# Side-chain requirements of a minibinder against a DUF2007 domain-containing protein

A site made of both strand and helix asks a binder to do different kinds of chemistry at once. Exposed backbone groups need hydrogen-bond partners in exchange for the water they lose, while nonpolar side chains need a complementary surface, and nearby charges must be paired or left solvated. The site examined here, on a DUF2007 domain-containing protein, posed this problem to a helical minibinder of 78 residues.

Target sequence, which may be one domain of the protein: MEKNWVKIYTSTNYYQSEMVKQALAGQDIETVLLNKQDSSHRTFGNIEVYVHQSNFSDAIEILILNQIIL

Starting binder sequence: SMAEANVRNIYETRQSLTAQTVAAGGPEALRHLRKFLRVAQLLRIVAVKLGLTKLVRQIEELIKTLEEDVKEAEAAQQ

Backbone model:
Amino acid sequence: MEKNWVKIYTSTNYYQSEMVKQALAGQDIETVLLNKQDSSHRTFGNIEVYVHQSNFSDAIEILILNQIIL
Amino acid sequence: SMAEANVRNIYETRQSLTAQTVAAGGPEALRHLRKFLRVAQLLRIVAVKLGLTKLVRQIEELIKTLEEDVKEAEAAQQ
């Protein structure tokens, strides 16, 4: 991942990570999803969600207020 | 758990970004520090609900540091 982007969320379920992306997009916060799951066995590994560090605080607040990181 | 891993990652990332913001200084540092403090306070509540006692203590130390950093930045902007 590029230097100024930070990981805010990790899940083993792509759908959950996509929901995080959509929640942040609704507040105009851009995300990048990095799928580290084995392509042969999609149930192994993690899917990571990144935001630019300038959006970190706003993104985390949105995740907490929407009860996503619990 | 995954919930614990996410909260710990946020705590660690916040601590690193706080250090960078303090080191950089400047007129926008206070605005960033106030946001960091608000998020740290919210994160503490989540850690308490998850029963992550050690992490709660770590976040409380971070909050105390952030409160001091905010006060110093406020004094510098007088």
């Amino acid at each position: 991942m590029e230097k100024n982007w930070v990981k805010i969320y990790t899940s083993t379920n792509y759908y959950q990570s996509e929901m995080v992306k959509q929640a942040l997009a609704g507040q105009d916060i851009e995300t990048v999803l990095l799928n580290k799951q084995d392509s042969s066995h999609r149930t192994f590994g993690n899917i990571e969600v990144y935001v630019h560090q300038s959006n970190f605080s706003d993104a985390i607040e949105i995740l907490i207020l929407n009860q996503i990181i619990l | 758990s995954m919930a614990e891993a996410n909260v710990r990652n946020i705590y660690e990332t916040r601590q690193s970004l706080t250090a960078q913001t303090v080191a950089a200084g400047g007129p926008e540092a206070l605005r960033h520090l106030r946001k960091f403090l608000r998020v740290a306070q919210l994160l503490r509540i989540v850690a308490v609900k998850l029963g992550l006692t050690k992490l709660v203590r770590q976040i409380e130390e971070l909050i105390k540091t952030l409160e001091e950093d905010v006060k110093e930045a406020e004094a510098a902007q007088q």

All structures and binding outcomes described here were computed, and none was measured in an experiment.

In the starting model, the binder's first helix ran from the target strand around K7 to S11 toward target helix residues Q53, F56, S57 and I60. Its second helix followed the target from S57 to I64 and reached loop residue L70. Each step edited the parent, meaning the best design up to that point, and was judged against it.

## 1. M to R at position 2

With M to R at position 2, the design was predicted to bind worse, and the starting design remained the parent. Binder M2, at the beginning of the first helix, had rested against target T10 and S11. Arginine kept the S11 contact and formed a hydrogen bond to target T12, but no longer lay against T10. Although binder N6 also gained a hydrogen bond to target T10, the new polar contacts apparently did not make up for the fit of the flexible, nonpolar methionine.

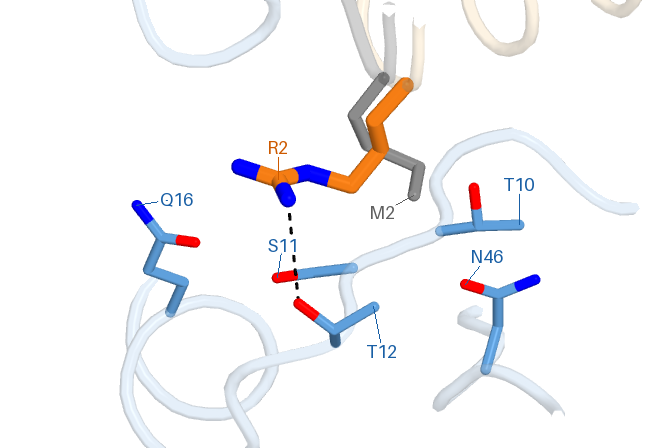
M to R at binder position 2, with the old side chain in gray, the new one in orange, and target T10, S11, T12, Q16 and N46 in blue. Only one of the repeated predictions is pictured each time, with dashes for its possible hydrogen bonds; the text follows the consensus of the predictions, so the two can differ.

## 2. F to L at position 36

F to L at position 36 weakened the modelled interaction and was not kept. Binder F36, in the second helix, only grazed target S57, and leucine made similarly faint contact with target F56 and S57. The pose shifted, however. Binder M2 left target S11 and gained K7, I8 and Y9, while binder N6 lost its packing with target Y9 and its hydrogen bond to the T10 backbone. The penalty may therefore have arisen along the strand, away from the edit.

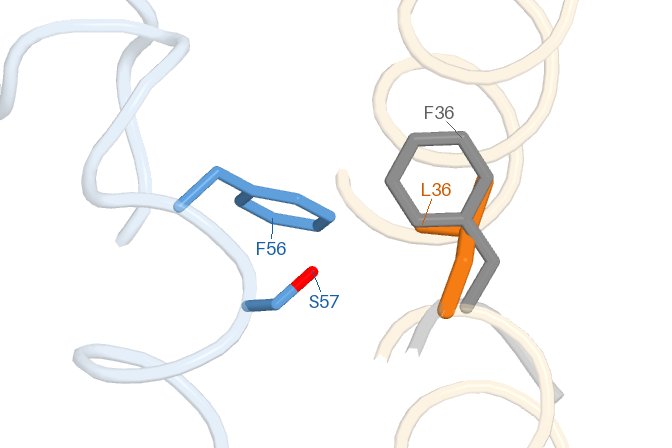
F to L at binder position 36, beside target F56 and S57.

## 3. T to V at position 13

T to V at position 13 was superior by the score and gave a new parent. At this first-helix position, both side chains sat against target V6 and F56. Valine has nearly the shape of threonine, with a methyl group in place of the hydroxyl, which may have suited those nonpolar neighbours in this parent. The contacts themselves showed no change to explain the gain.

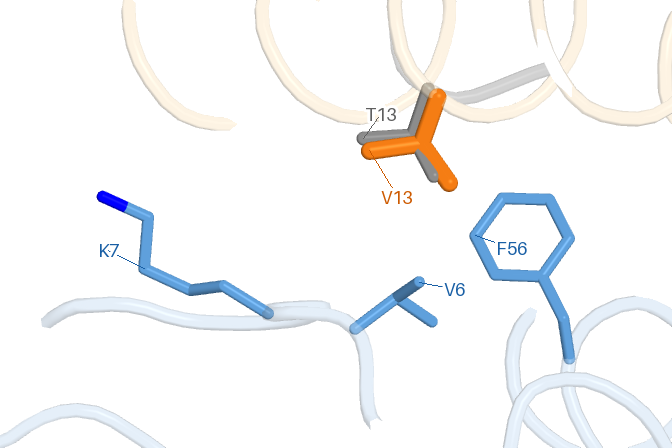
T to V at binder position 13, with target V6, K7 and F56.

## 4. K to L at position 35

After K to L at position 35, the design was predicted to bind far worse, so lysine stayed. Binder K35, in the second helix, had lain against target S57 and formed a salt bridge with target D58. The shorter, uncharged leucine hardly reached S57 and could not pair with the aspartate. Binder L42 also lost a contact with target E61. Removing a complementary charge from this acidic patch was the likeliest cause.

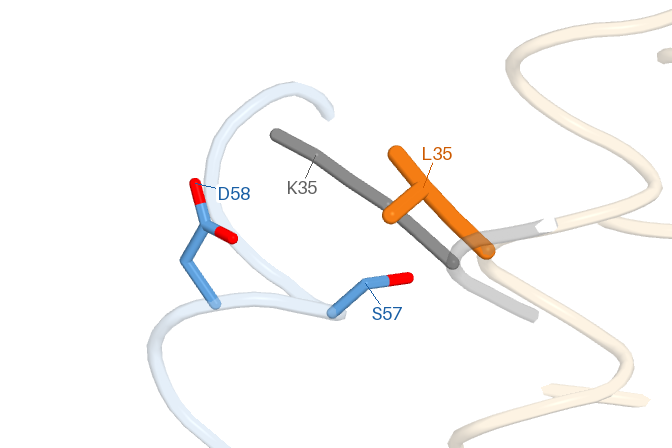
K to L at binder position 35, near target S57 and D58.

## 5. N to S at position 6

N to S at position 6 was far inferior by the score and was discarded. In the parent, binder N6 leaned on target Y9 and made a hydrogen bond to the backbone of target T10. The variant could not be placed reliably on the target, so its contacts were unknown. Serine can form hydrogen bonds too, but it was plausibly too short to link the first helix to the strand as the asparagine amide had.

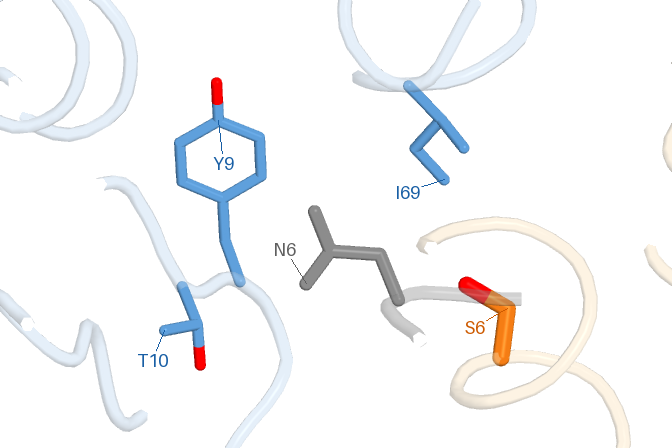
N to S at binder position 6, with the variant overlaid on the parent's pose beside target Y9, T10 and I69.

## 6. F to A at position 36

With F to A at position 36, the modelled interaction became stronger, and this design, which also carried V13, became the parent. Alanine, like phenylalanine, made only marginal contact with target S57, so the contacts did not explain the gain. Removing the ring may have let the helices settle more favorably. Because the intermediate-sized leucine had done worse, there was no simple trend with size.

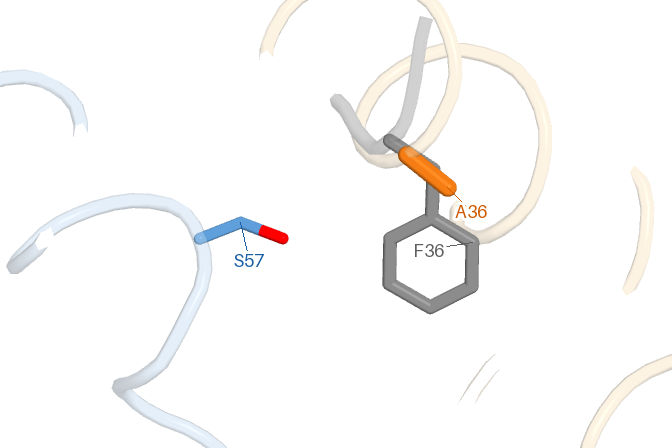
F to A at binder position 36, next to target S57.

## 7. M to T at position 2 and L to I at position 42

The design combining M to T at position 2 with L to I at position 42 was predicted to bind far worse, and neither edit was kept. Threonine scarcely reached target T10 and S11, which methionine had covered. In the second helix, isoleucine preserved leucine's contact with target I64, but binder V46 lost its own contact there, while binder I10 gained one with target F56. Both new residues branch close to the backbone, which is generally less favorable in a helix. Either edit could have caused the decline.

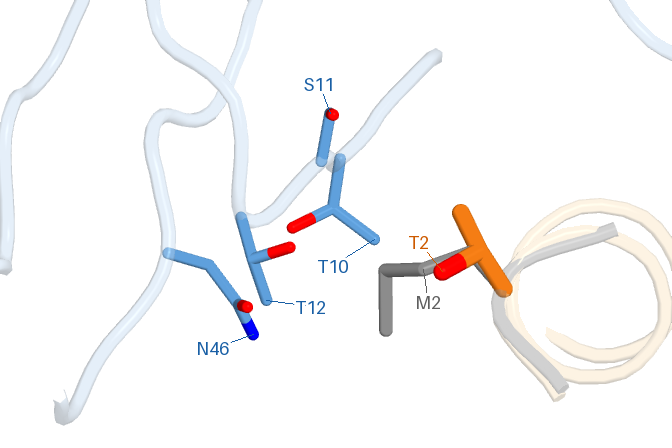
M to T at binder position 2, with target T10, S11, T12 and N46.

## 8. N to R at position 9 and R to F at position 38

Together, N to R at position 9 and R to F at position 38 made the modelled interaction much weaker, and the parent stood. Binder N9 had formed a hydrogen bond to the backbone of target K7, whereas arginine merely lay against that residue, bringing like charges close. Binder R38 had formed a salt bridge with target E61, which phenylalanine could only rest against. Binder K35 gained packing with target D58 and a salt bridge to E61, evidently without compensating. Each edit removed a polar interaction, and their costs could not be separated.

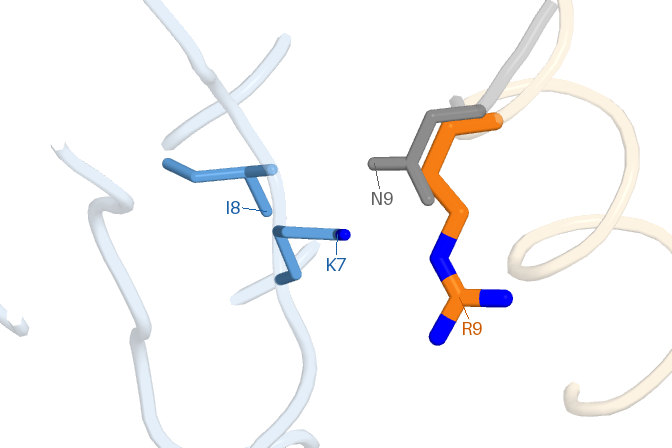
N to R at binder position 9, beside target K7 and I8.

## 9. V to T at position 13

V to T at position 13 left predicted binding about the same, and the parent kept valine. Both residues again contacted target V6 and F56. This reversal of step 3 carried no clear cost with A36 in the binder, suggesting that valine's advantage depended on the rest of the design.

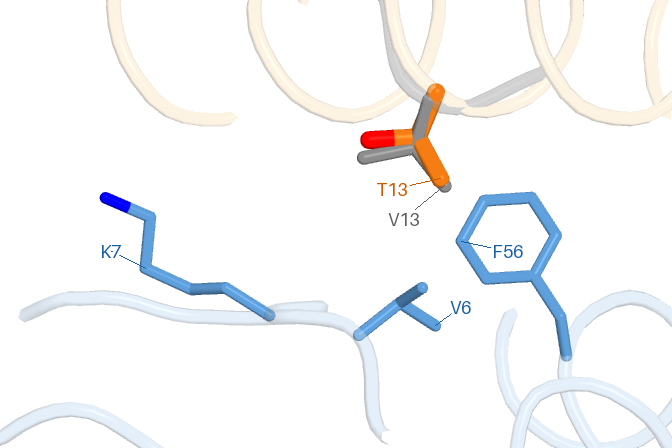
V to T at binder position 13, with target V6, K7 and F56.

## 10. R to N at position 38

R to N at position 38 was about equal by the score, so the parent was unchanged. The short, neutral asparagine gave up the salt bridge and only brushed target E61. That ion pair thus appeared dispensable, perhaps because water competed well for both charges. The result cast suspicion on the position 9 edit in step 8, although phenylalanine beside a carboxylate could have carried its own penalty.

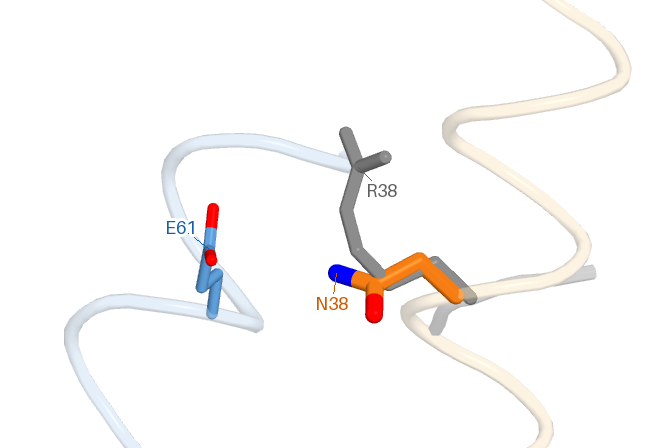
R to N at binder position 38, near target E61.

## 11. M to F at position 2

M to F at position 2 gave a weaker modelled interaction and was dropped. The ring retained methionine's contacts with target T10 and S11 and extended to target T12 and N46, so lost contact was not the explanation. A rigid aromatic group may have fitted less comfortably, or shielded these polar residues from water without offering them hydrogen bonds.

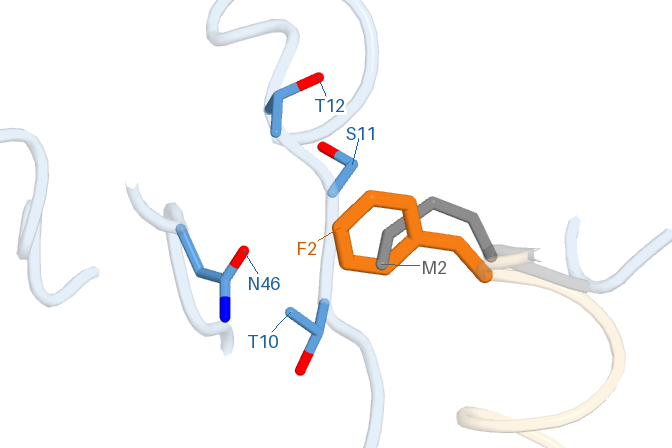
M to F at binder position 2, among target T10, S11, T12 and N46.

## 12. V to S at position 13 and R to I at position 14

With V to S at position 13 and R to I at position 14, the design was predicted to bind better and became the parent. Serine kept valine's contact with target F56 but lost target V6. Isoleucine stayed against F56, as arginine had, without the hydrogen bond to target S57. Elsewhere, binder K49 came to rest on target L70. A compact hydrophobic residue at position 14 may have suited the aromatic ring, but neither edit was tested alone.

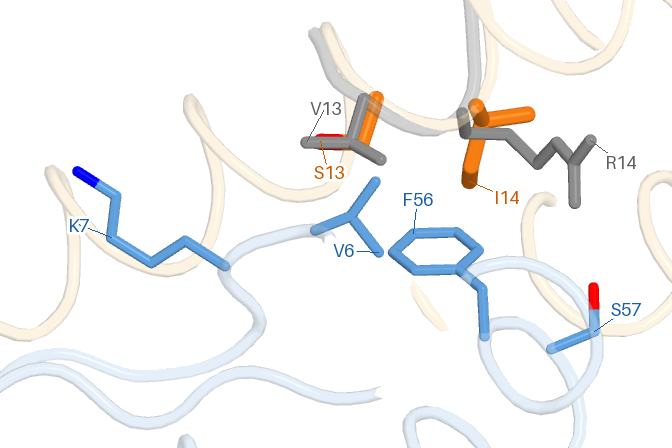
V to S at binder position 13 and R to I at position 14, with target V6, K7, F56 and S57.

## 13. T to I at position 65 and A to K at position 75

T to I at position 65 and A to K at position 75 left the modelled interaction essentially unchanged and were not carried forward. Both positions lay in the binder's third helix and had no persistent contact with the target before or after editing, consistent with their lack of effect.

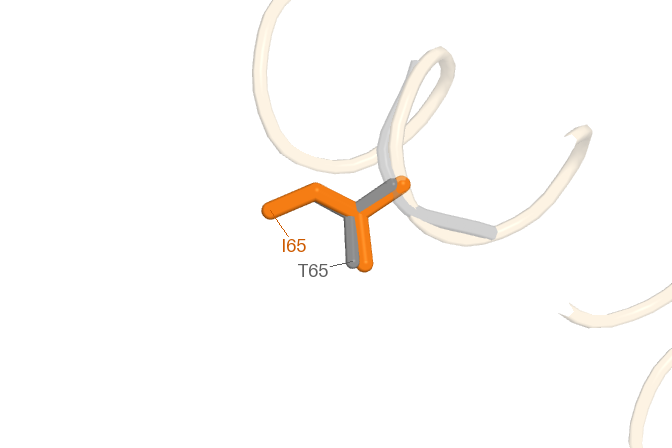
T to I at binder position 65, with no target residue near enough to be drawn.

## 14. I to T at position 10 and I to R at position 14

The pairing of I to T at position 10 with I to R at position 14 was far inferior by the score, and both isoleucines stayed. Threonine still met target I60, while arginine kept the contact with target F56 and restored the hydrogen bond to target S57. However, binder V46 lost target I69, and binder K49 lost target L70. Placing a hydroxyl against the nonpolar I60 may have been costly, but the return of arginine could also have contributed.

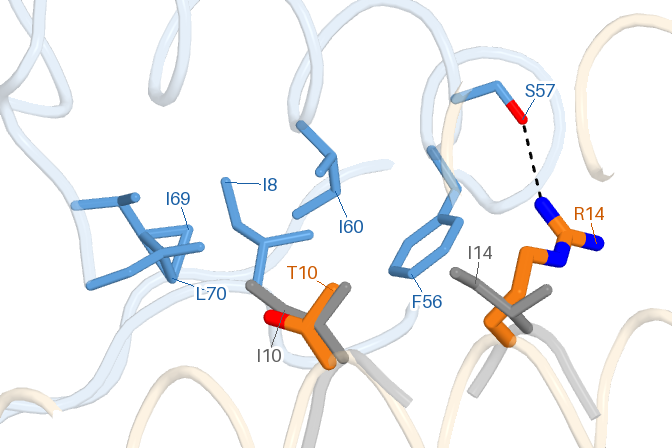
I to T at binder position 10 and I to R at position 14, with target I8, F56, S57, I60, I69 and L70.

## 15. L to F at position 43

L to F at position 43 greatly weakened the modelled interaction and was rejected. Binder L43, in the second helix, had lightly touched target I64 and I69. Phenylalanine kept only a faint contact with I64, and binder V46 also parted from I69. The larger ring may have lacked room and disturbed how this helix met the target's terminal loop.

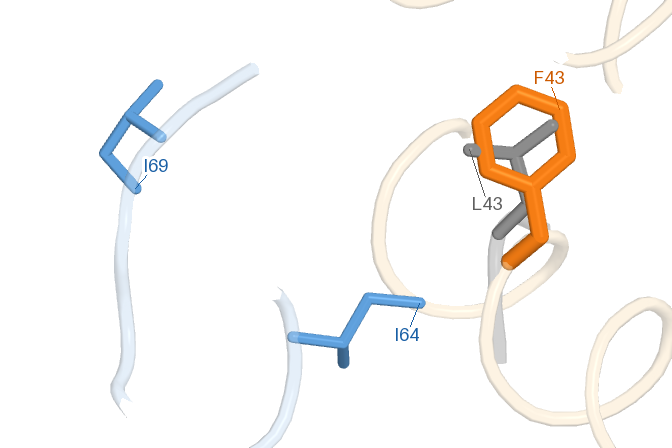
L to F at binder position 43, near target I64 and I69.

## 16. S to T at position 13 and V to I at position 39

With S to T at position 13 and V to I at position 39, the design was predicted to bind about as well as the parent, which was retained. Threonine reached target V6 as well as F56, and isoleucine added target F56 and E61 to valine's contacts with S57 and I60. Binder K35 gained packing with target S57, but binder L42 lost target E61 and binder V46 lost target I69. Local gains may have been offset by these losses farther along the second helix.

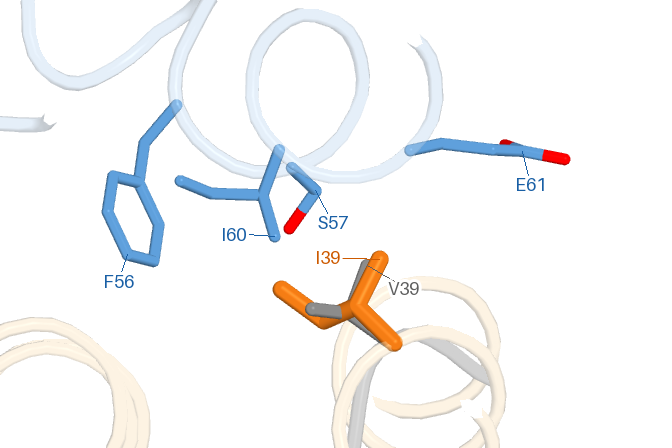
V to I at binder position 39, with target F56, S57, I60 and E61.

## The resulting design

The best design came from step 12. It differed from the start by T to S at position 13, R to I at position 14 and F to A at position 36. It was predicted to bind far better than the starting design, and its interface was modelled with confidence.

Final binder sequence: SMAEANVRNIYESIQSLTAQTVAAGGPEALRHLRKALRVAQLLRIVAVKLGLTKLVRQIEELIKTLEEDVKEAEAAQQ

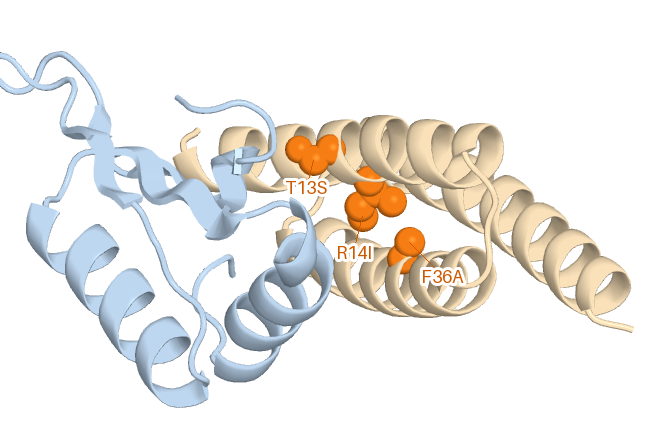
The whole final complex, with the target in pale blue, the binder in pale orange and the side chains that differ from the start as orange spheres.

## What this target wants from a binder

Along the target strand, the predictions favored a flexible methionine at binder position 2, over arginine or phenylalanine, and asparagines at positions 6 and 9 that could reach the backbone of target T10 and K7. The evidence was direct for position 6, whereas position 9 was changed only in a pair.

Against the target helix and terminal loop, the favored surface was largely aliphatic. Binder I10 and V39 met target I60, binder I14 and L17 met target F56, and binder L42 and V46 met target I64, with binder V46 and K49 extending to target I69 and L70. Several of these assignments rested on modelled contacts or paired edits alone. Among the binder's charges, K35 opposite target D58 appeared important, while R38 could give way to asparagine. Position 13 accommodated serine, threonine or valine, and alanine was the best residue tried at position 36.

The predictions argued against shortening binder N6, making K35 hydrophobic, placing leucine at position 36 or putting an aromatic ring at position 43. Broader contact alone brought no reliable gain. The favored binder kept its backbone hydrogen bonds and its lysine salt bridge on either side of an uncrowded nonpolar surface.